Interviewer: The target is an ADF-H domain-containing protein: MLTPSSTRLIPGYTHSPPETKEQLRKFRLTTSRAKDAQARIYIIDAKNQEIRAQDDEVYTNMEDLADDLPESSPRFILLSHPLTLGDGRVSVPYVMLYYMPVNCNPSQRMMYAGAVELMRNTAEVNRVIEVHEDEDIISIKSQLGGTD

The starting antibody Fv, numbered sequentially along its heavy (H:) and light (L:) chains, is: VH: DVQLQESGPSLVKPSQTLSLTCSVTGDSSGIKIWSWIRKFPGNRLEYMGYVELGGYLNYNPSLKSRISITRDTSKNQYYLDLNSVTTEDTATYYCANLLFGYWGQGTLVTVSA VL: DIVLTQSPATLSVTPGNSVSLSCRASQSVSNYLHWYQQKSHESPRLLIKAASTLVSGIPSRFSGSGSGTDFTLSINSVETEDFGMYFCQQDNSQLITFGGGTKLEIK

All structures and binding effects here come from computation rather than measurement.

Can a design with L to G at position H:98 and N to H at position L:92 out-bind the start?

Designer: No, it is predicted to fall short. H:L98 rests against target M110 and L:N92 hydrogen-bonds to target N105, whereas their replacements only graze those residues. The pose shifts, losing contact with target M111 and Y13. Either edit could be responsible.

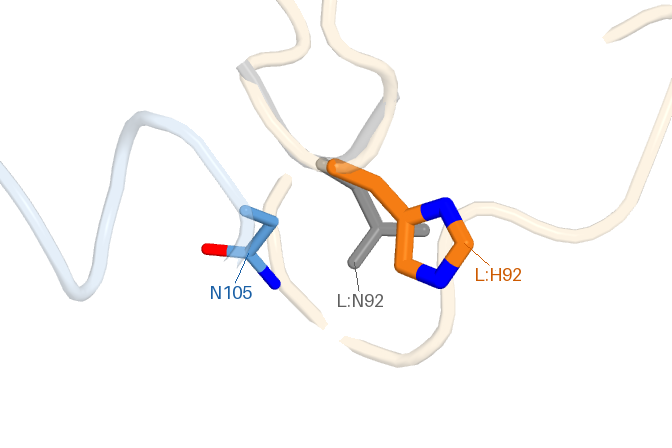
N to H at position L:92 beside target N105, with the old side chain gray, the new orange and the target blue. Here and below, any dashes link polar atoms that lie close in one sampled model; a bond that most other predictions lack is treated as absent in the text.

Interviewer: With I to L at position H:33 and E to A at position H:52, does the binder become less sticky?

Designer: Yes, far less sticky in the prediction, with no reliable pose. In the parent sequence, H:I33 touches target M110 and A113, and H:E52 forms a salt bridge with target R109, which alanine cannot make.

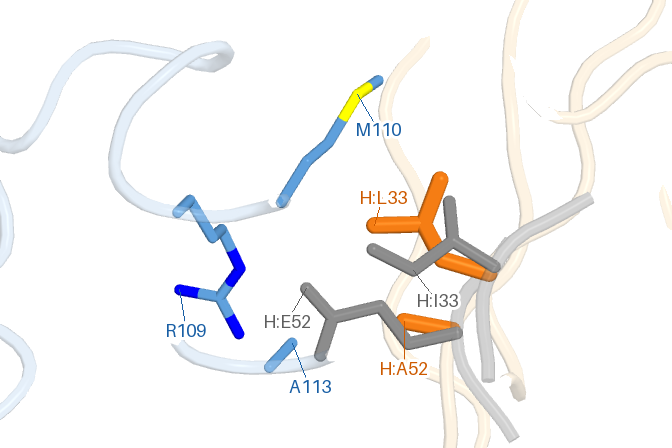
The H:33 and H:52 edits, overlaid on the earlier pose near target R109, M110 and A113.

Interviewer: Would you expect D to S at position L:91 and S to D at position L:93 to help engagement?

Designer: No, they should hinder it severely, and the binder's placement becomes uncertain. L:D91 holds target S107 through packing and hydrogen bonds, while L:S93 only brushes target P106. An aspartate two positions along apparently cannot substitute.

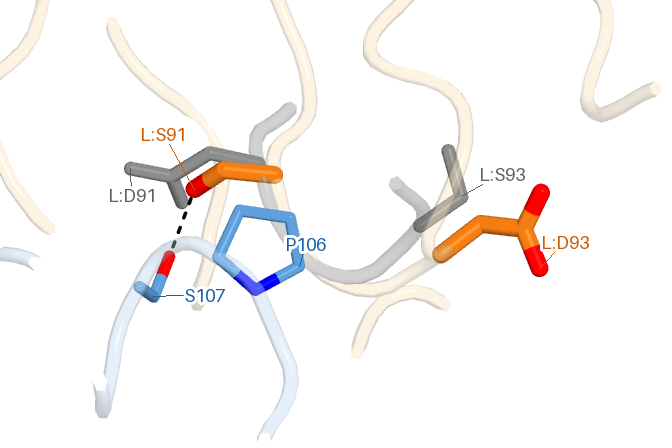
The L:91 and L:93 edits beside target P106 and S107.

Interviewer: Where does a design with F to P at position H:100 and D to Y at position L:91 stand?

Designer: Far behind the parent sequence in predicted binding, without a dependable pose. It removes both the ring lying against target Y13 and the aspartate at target S107. Proline may also strain the heavy-chain loop.

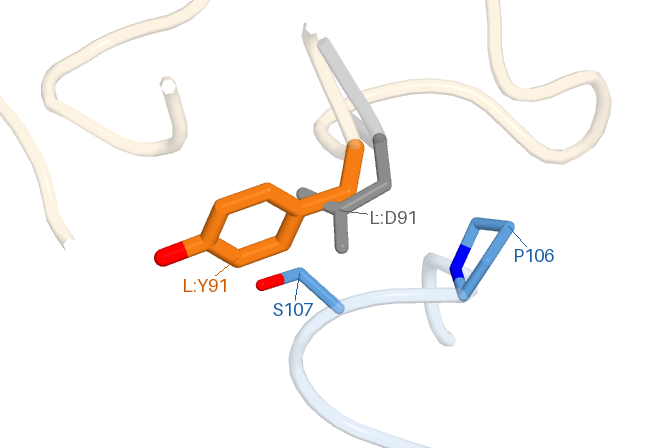
D to Y at position L:91, overlaid on the earlier pose near target P106 and S107.

Interviewer: Can Y to I at position H:50, Y to T at position L:32 and D to H at position L:91 beat the parent sequence?

Designer: No, modelled binding falls far short, and no clear pose emerges. H:Y50 covers target M110, and L:Y32 covers target S107 and Q108. Smaller side chains probably leave gaps, though the L:91 edit could matter as much.

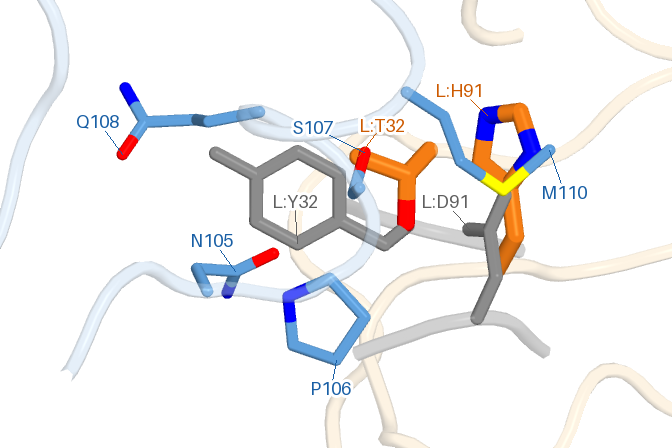
The L:91 and L:32 edits near target P106, S107 and Q108.

Interviewer: Do I to F at position H:33 and T to S at position L:53 make it less sticky?

Designer: No, it is predicted to be about equally sticky. H:F33 keeps target M110 and A113 and reaches target R109, but in the shifted pose H:E52 stops packing there and L:N92 loses its hydrogen bond. Gains and losses may cancel. L:T53 had little contact to lose. The parent sequence stays.

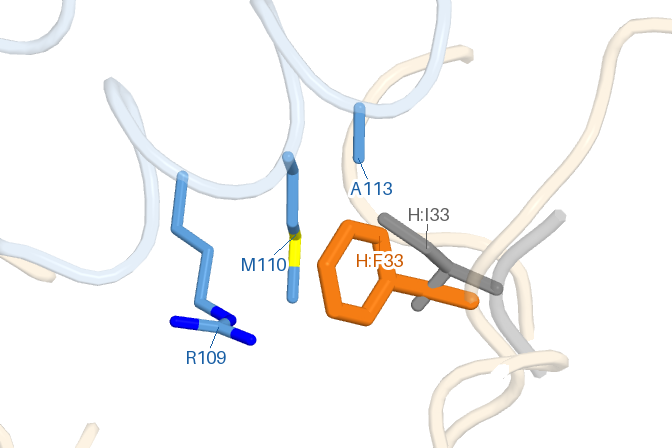
I to F at position H:33 beside target R109, M110 and A113.

Interviewer: Should G to M at position H:30 and K to S at position H:32 help engagement?

Designer: Yes, they should help, and both enter the parent sequence. The old residues, in the first heavy-chain binding loop, hardly reach the target. Now H:M30 lies against target Y13 and L118, and H:S32 hydrogen-bonds to the backbone of target A113 as the pose shifts. Either the hydrophobic contact or the new bond could explain the gain.

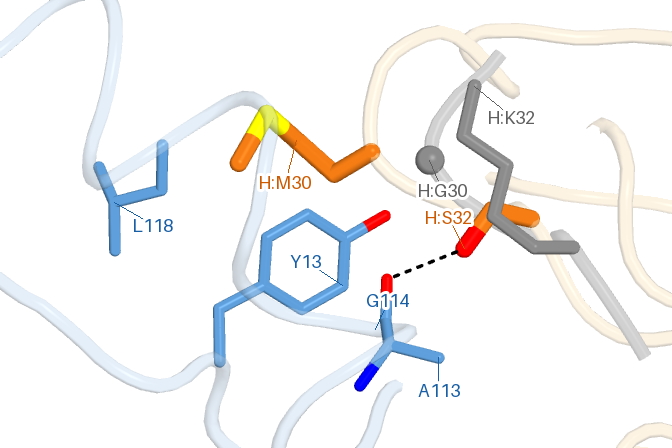
The H:30 and H:32 edits among target Y13, A113, G114 and L118.

Interviewer: Where do I to S at position H:33 and E to L at position H:52 leave the design?

Designer: Ahead in predicted binding, so this becomes the parent sequence. The salt bridge goes, but H:L52 nestles against target R109, M110 and A113, while H:S33 still touches target M110. H:S32 gains a bond to the backbone of target G114. The charge pair is thus dispensable here, perhaps because leucine covers nonpolar surface that the earlier alanine could not.

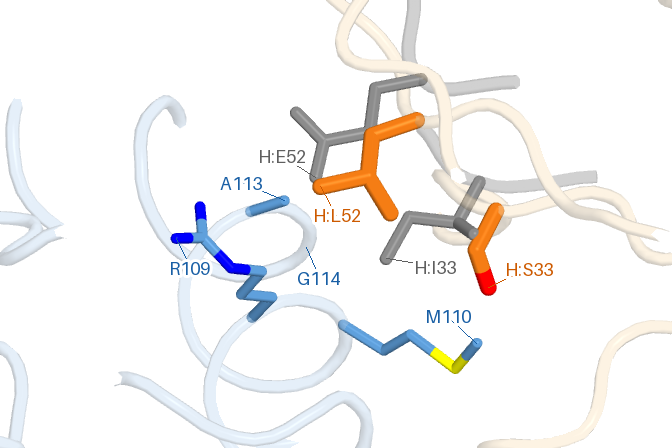
The H:52 and H:33 edits beside target R109, M110, A113 and G114.

Interviewer: Can a design with Y to D at position H:56 and D to Y at position L:91 out-bind that one?

Designer: No, it is computed to fall far short. H:Y56 packs against and hydrogen-bonds to target R109, whereas aspartate sits near target E130, probably repelling it. L:Y91 still touches target S107 but loses the hydrogen bonds.

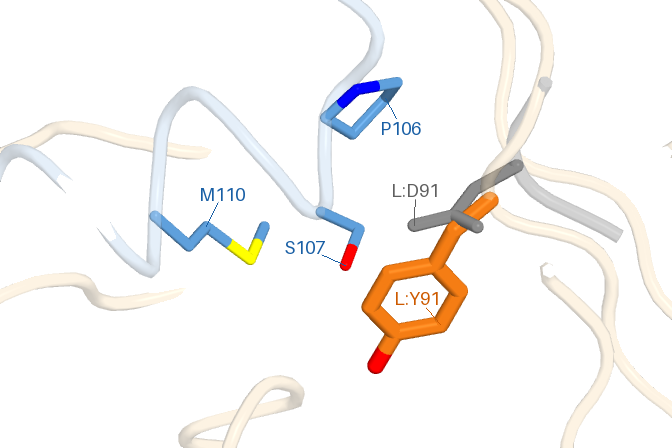
D to Y at position L:91 near target P106, S107 and M110.

Interviewer: With Y to N at position H:50, F to V at position H:100 and S to D at position L:93, is it less sticky?

Designer: Yes, much less by prediction, with no trustworthy pose. Two rings disappear: H:Y50 from target P106 and M110, and H:F100 from target G12 and Y13. Their effects cannot be separated from that of the added charge.

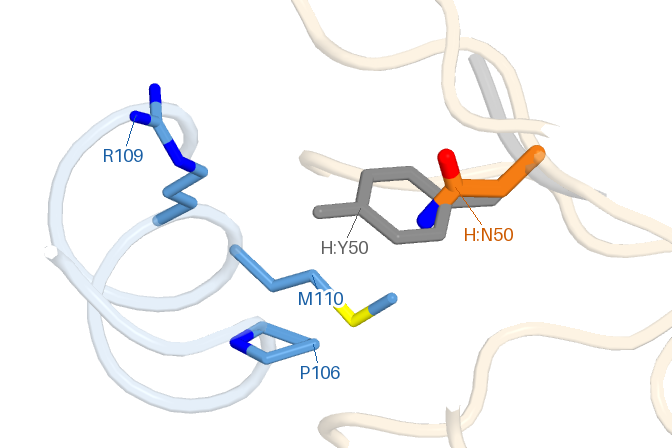
Y to N at position H:50, overlaid on the earlier pose near target P106, R109 and M110.

Interviewer: Would Y to R at position H:50 and Y to L at position L:32 help engagement?

Designer: No, they should hinder it greatly, leaving the pose unresolved. Arginine would bring charge to nonpolar target P106 and M110, and leucine may not span target N105, S107 and Q108 as the tyrosine does.

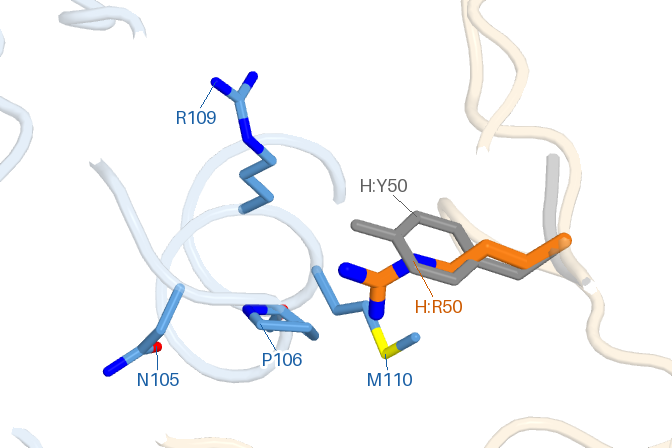
Y to R at position H:50, overlaid on the earlier pose near target P106, R109 and M110.

Interviewer: How does S to T at position H:32, with Y to R at position H:50, compare?

Designer: Far behind the parent sequence in modelled binding, again without a credible pose. Threonine's extra methyl might disturb the bond to target G114, but every design replacing H:Y50 fares badly, which makes that edit the likelier cause.

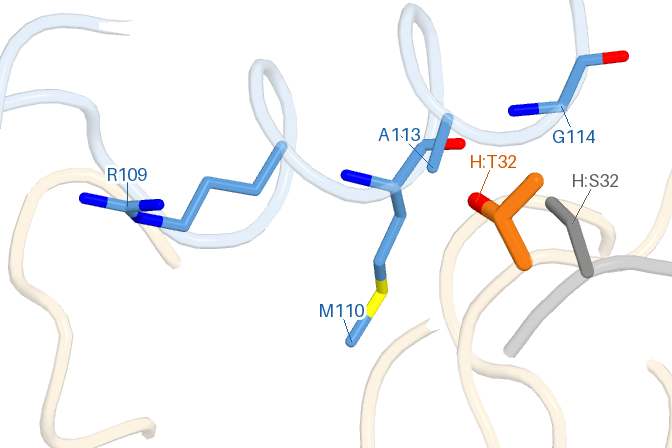
S to T at position H:32, overlaid on the earlier pose near target A113 and G114.

Interviewer: Can H to V at position L:34 and N to F at position L:92 beat the parent sequence?

Designer: No, predicted binding falls short. Neither position makes much contact before or after, but nearby L:Y32 loses its packing against target S107 and Q108, suggesting an indirect effect.

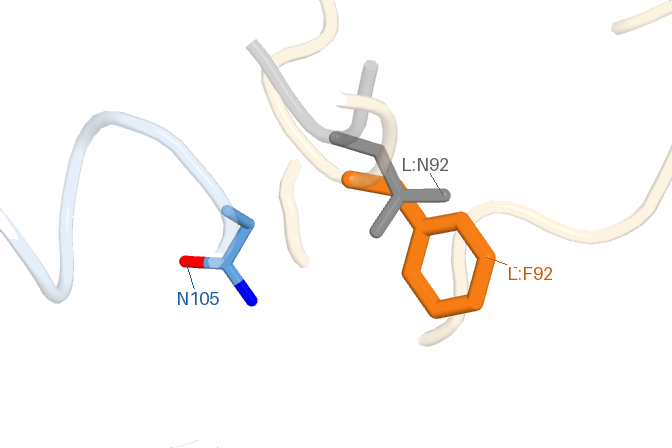
N to F at position L:92 beside target N105.

Interviewer: Do D to Y at position H:27, S to A at position H:33 and S to I at position L:56 reduce stickiness?

Designer: No, expected stickiness is about equal, and the edits are not kept. H:Y27 finds no lasting contact, and H:A33 still meets target M110. L:I56 gains packing against target P11, while H:L98 loses its own against target M110.

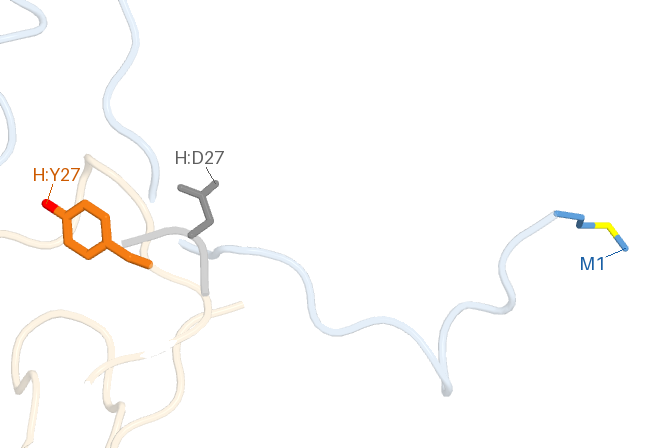
D to Y at position H:27, with target M1.

Interviewer: Would you expect D to F at position H:27 and S to D at position H:33 to help?

Designer: No, modelled engagement seems unaffected, so the parent sequence stands. H:F27 has no steady partner, and H:D33 maintains contact with target M110. H:S32 loses its bond to target G114 at little apparent cost.

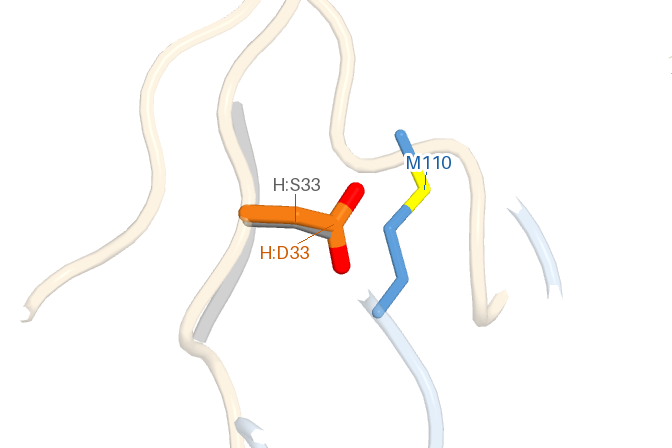
S to D at position H:33 beside target M110.

Interviewer: Where does a design with F to G at position H:100, T to P at position L:53 and V to I at position L:55 stand?

Designer: Ahead in predicted binding, and all three edits carry forward. Glycine gives up the ring's packing against target G12 and Y13, but neighboring H:L99 now bonds backbone to backbone with target G12. The light-chain positions, previously without steady contacts, both engage: L:P53 meets target L9, while L:I55 touches target P11 and hydrogen-bonds through its backbone to target R8. Removing the ring may let this target loop settle closer, though no edit is isolated.

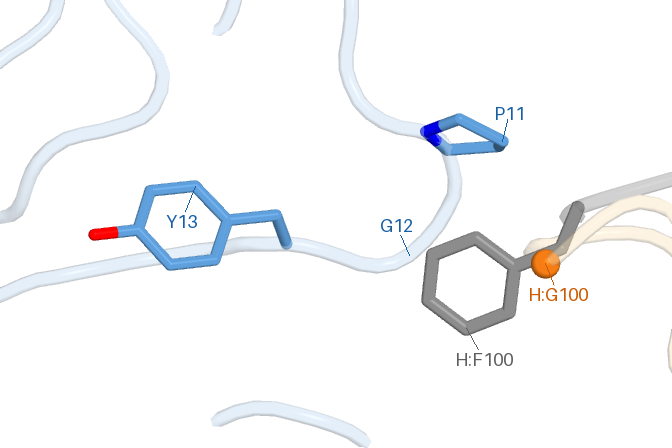
F to G at position H:100 beside target P11, G12 and Y13.

Interviewer: Can a design with N to H at position L:92 and I to F at position L:96 out-bind this parent sequence?

Designer: No, it is predicted to fall far short. Histidine again forfeits the hydrogen bond to target N105. L:F96 keeps target P106 and adds target M110, so more contact is no guarantee, and the ring may crowd the site.

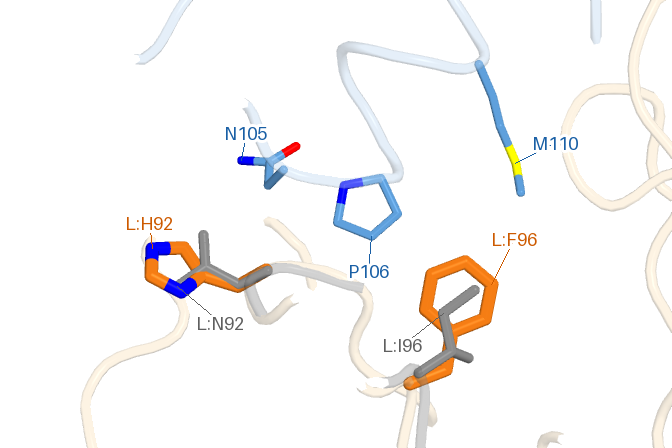
The L:96 and L:92 edits near target N105, P106 and M110.

Interviewer: Which design is best overall?

Designer: The one carrying H:M30, H:S32, H:S33, H:L52, H:G100, L:P53 and L:I55. It has a confidently modelled interface and is predicted to bind far better than the start: VH: DVQLQESGPSLVKPSQTLSLTCSVTGDSSMISSWSWIRKFPGNRLEYMGYVLLGGYLNYNPSLKSRISITRDTSKNQYYLDLNSVTTEDTATYYCANLLGGYWGQGTLVTVSA VL: DIVLTQSPATLSVTPGNSVSLSCRASQSVSNYLHWYQQKSHESPRLLIKAASPLISGIPSRFSGSGSGTDFTLSINSVETEDFGMYFCQQDNSQLITFGGGTKLEIK

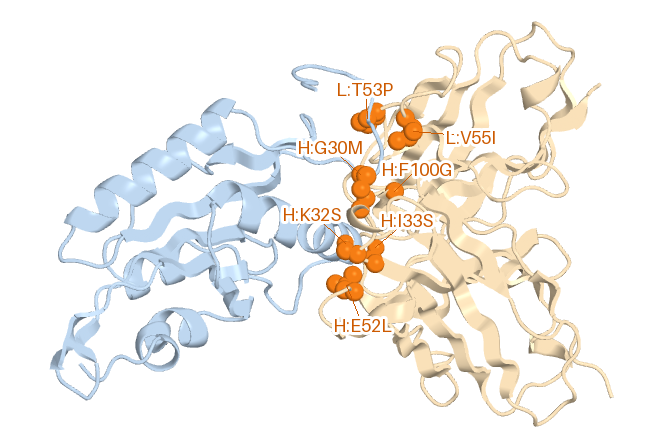
The final complex, target pale blue and binder pale orange, with side chains that differ from the start as orange spheres.

Interviewer: What does this target want from a binder?

Designer: The predictions favor aromatic and nonpolar cover over helical target residues P106, R109, M110 and A113, supplied by H:Y50, H:L52, H:Y56, H:L98, H:L99 and L:I96. Around target C104 to S107, they favor the ring of L:Y32 and polar L:D91, L:N92 and L:Q94, while small H:S32 bonds to the target backbone farther along. The target loop from T7 to G12 is held largely by backbone hydrogen bonds, in a design pairing glycine at H:100 with nonpolar L:P53 and L:I55.

H:33 tolerates varied side chains, and aromatics at H:27 bring no evident gain. The predictions discourage replacing H:Y50, L:Y32 or L:D91, putting rings at L:92, or placing negative charge near target E130. Since the edits always come in groups, each of these preferences remains an inference.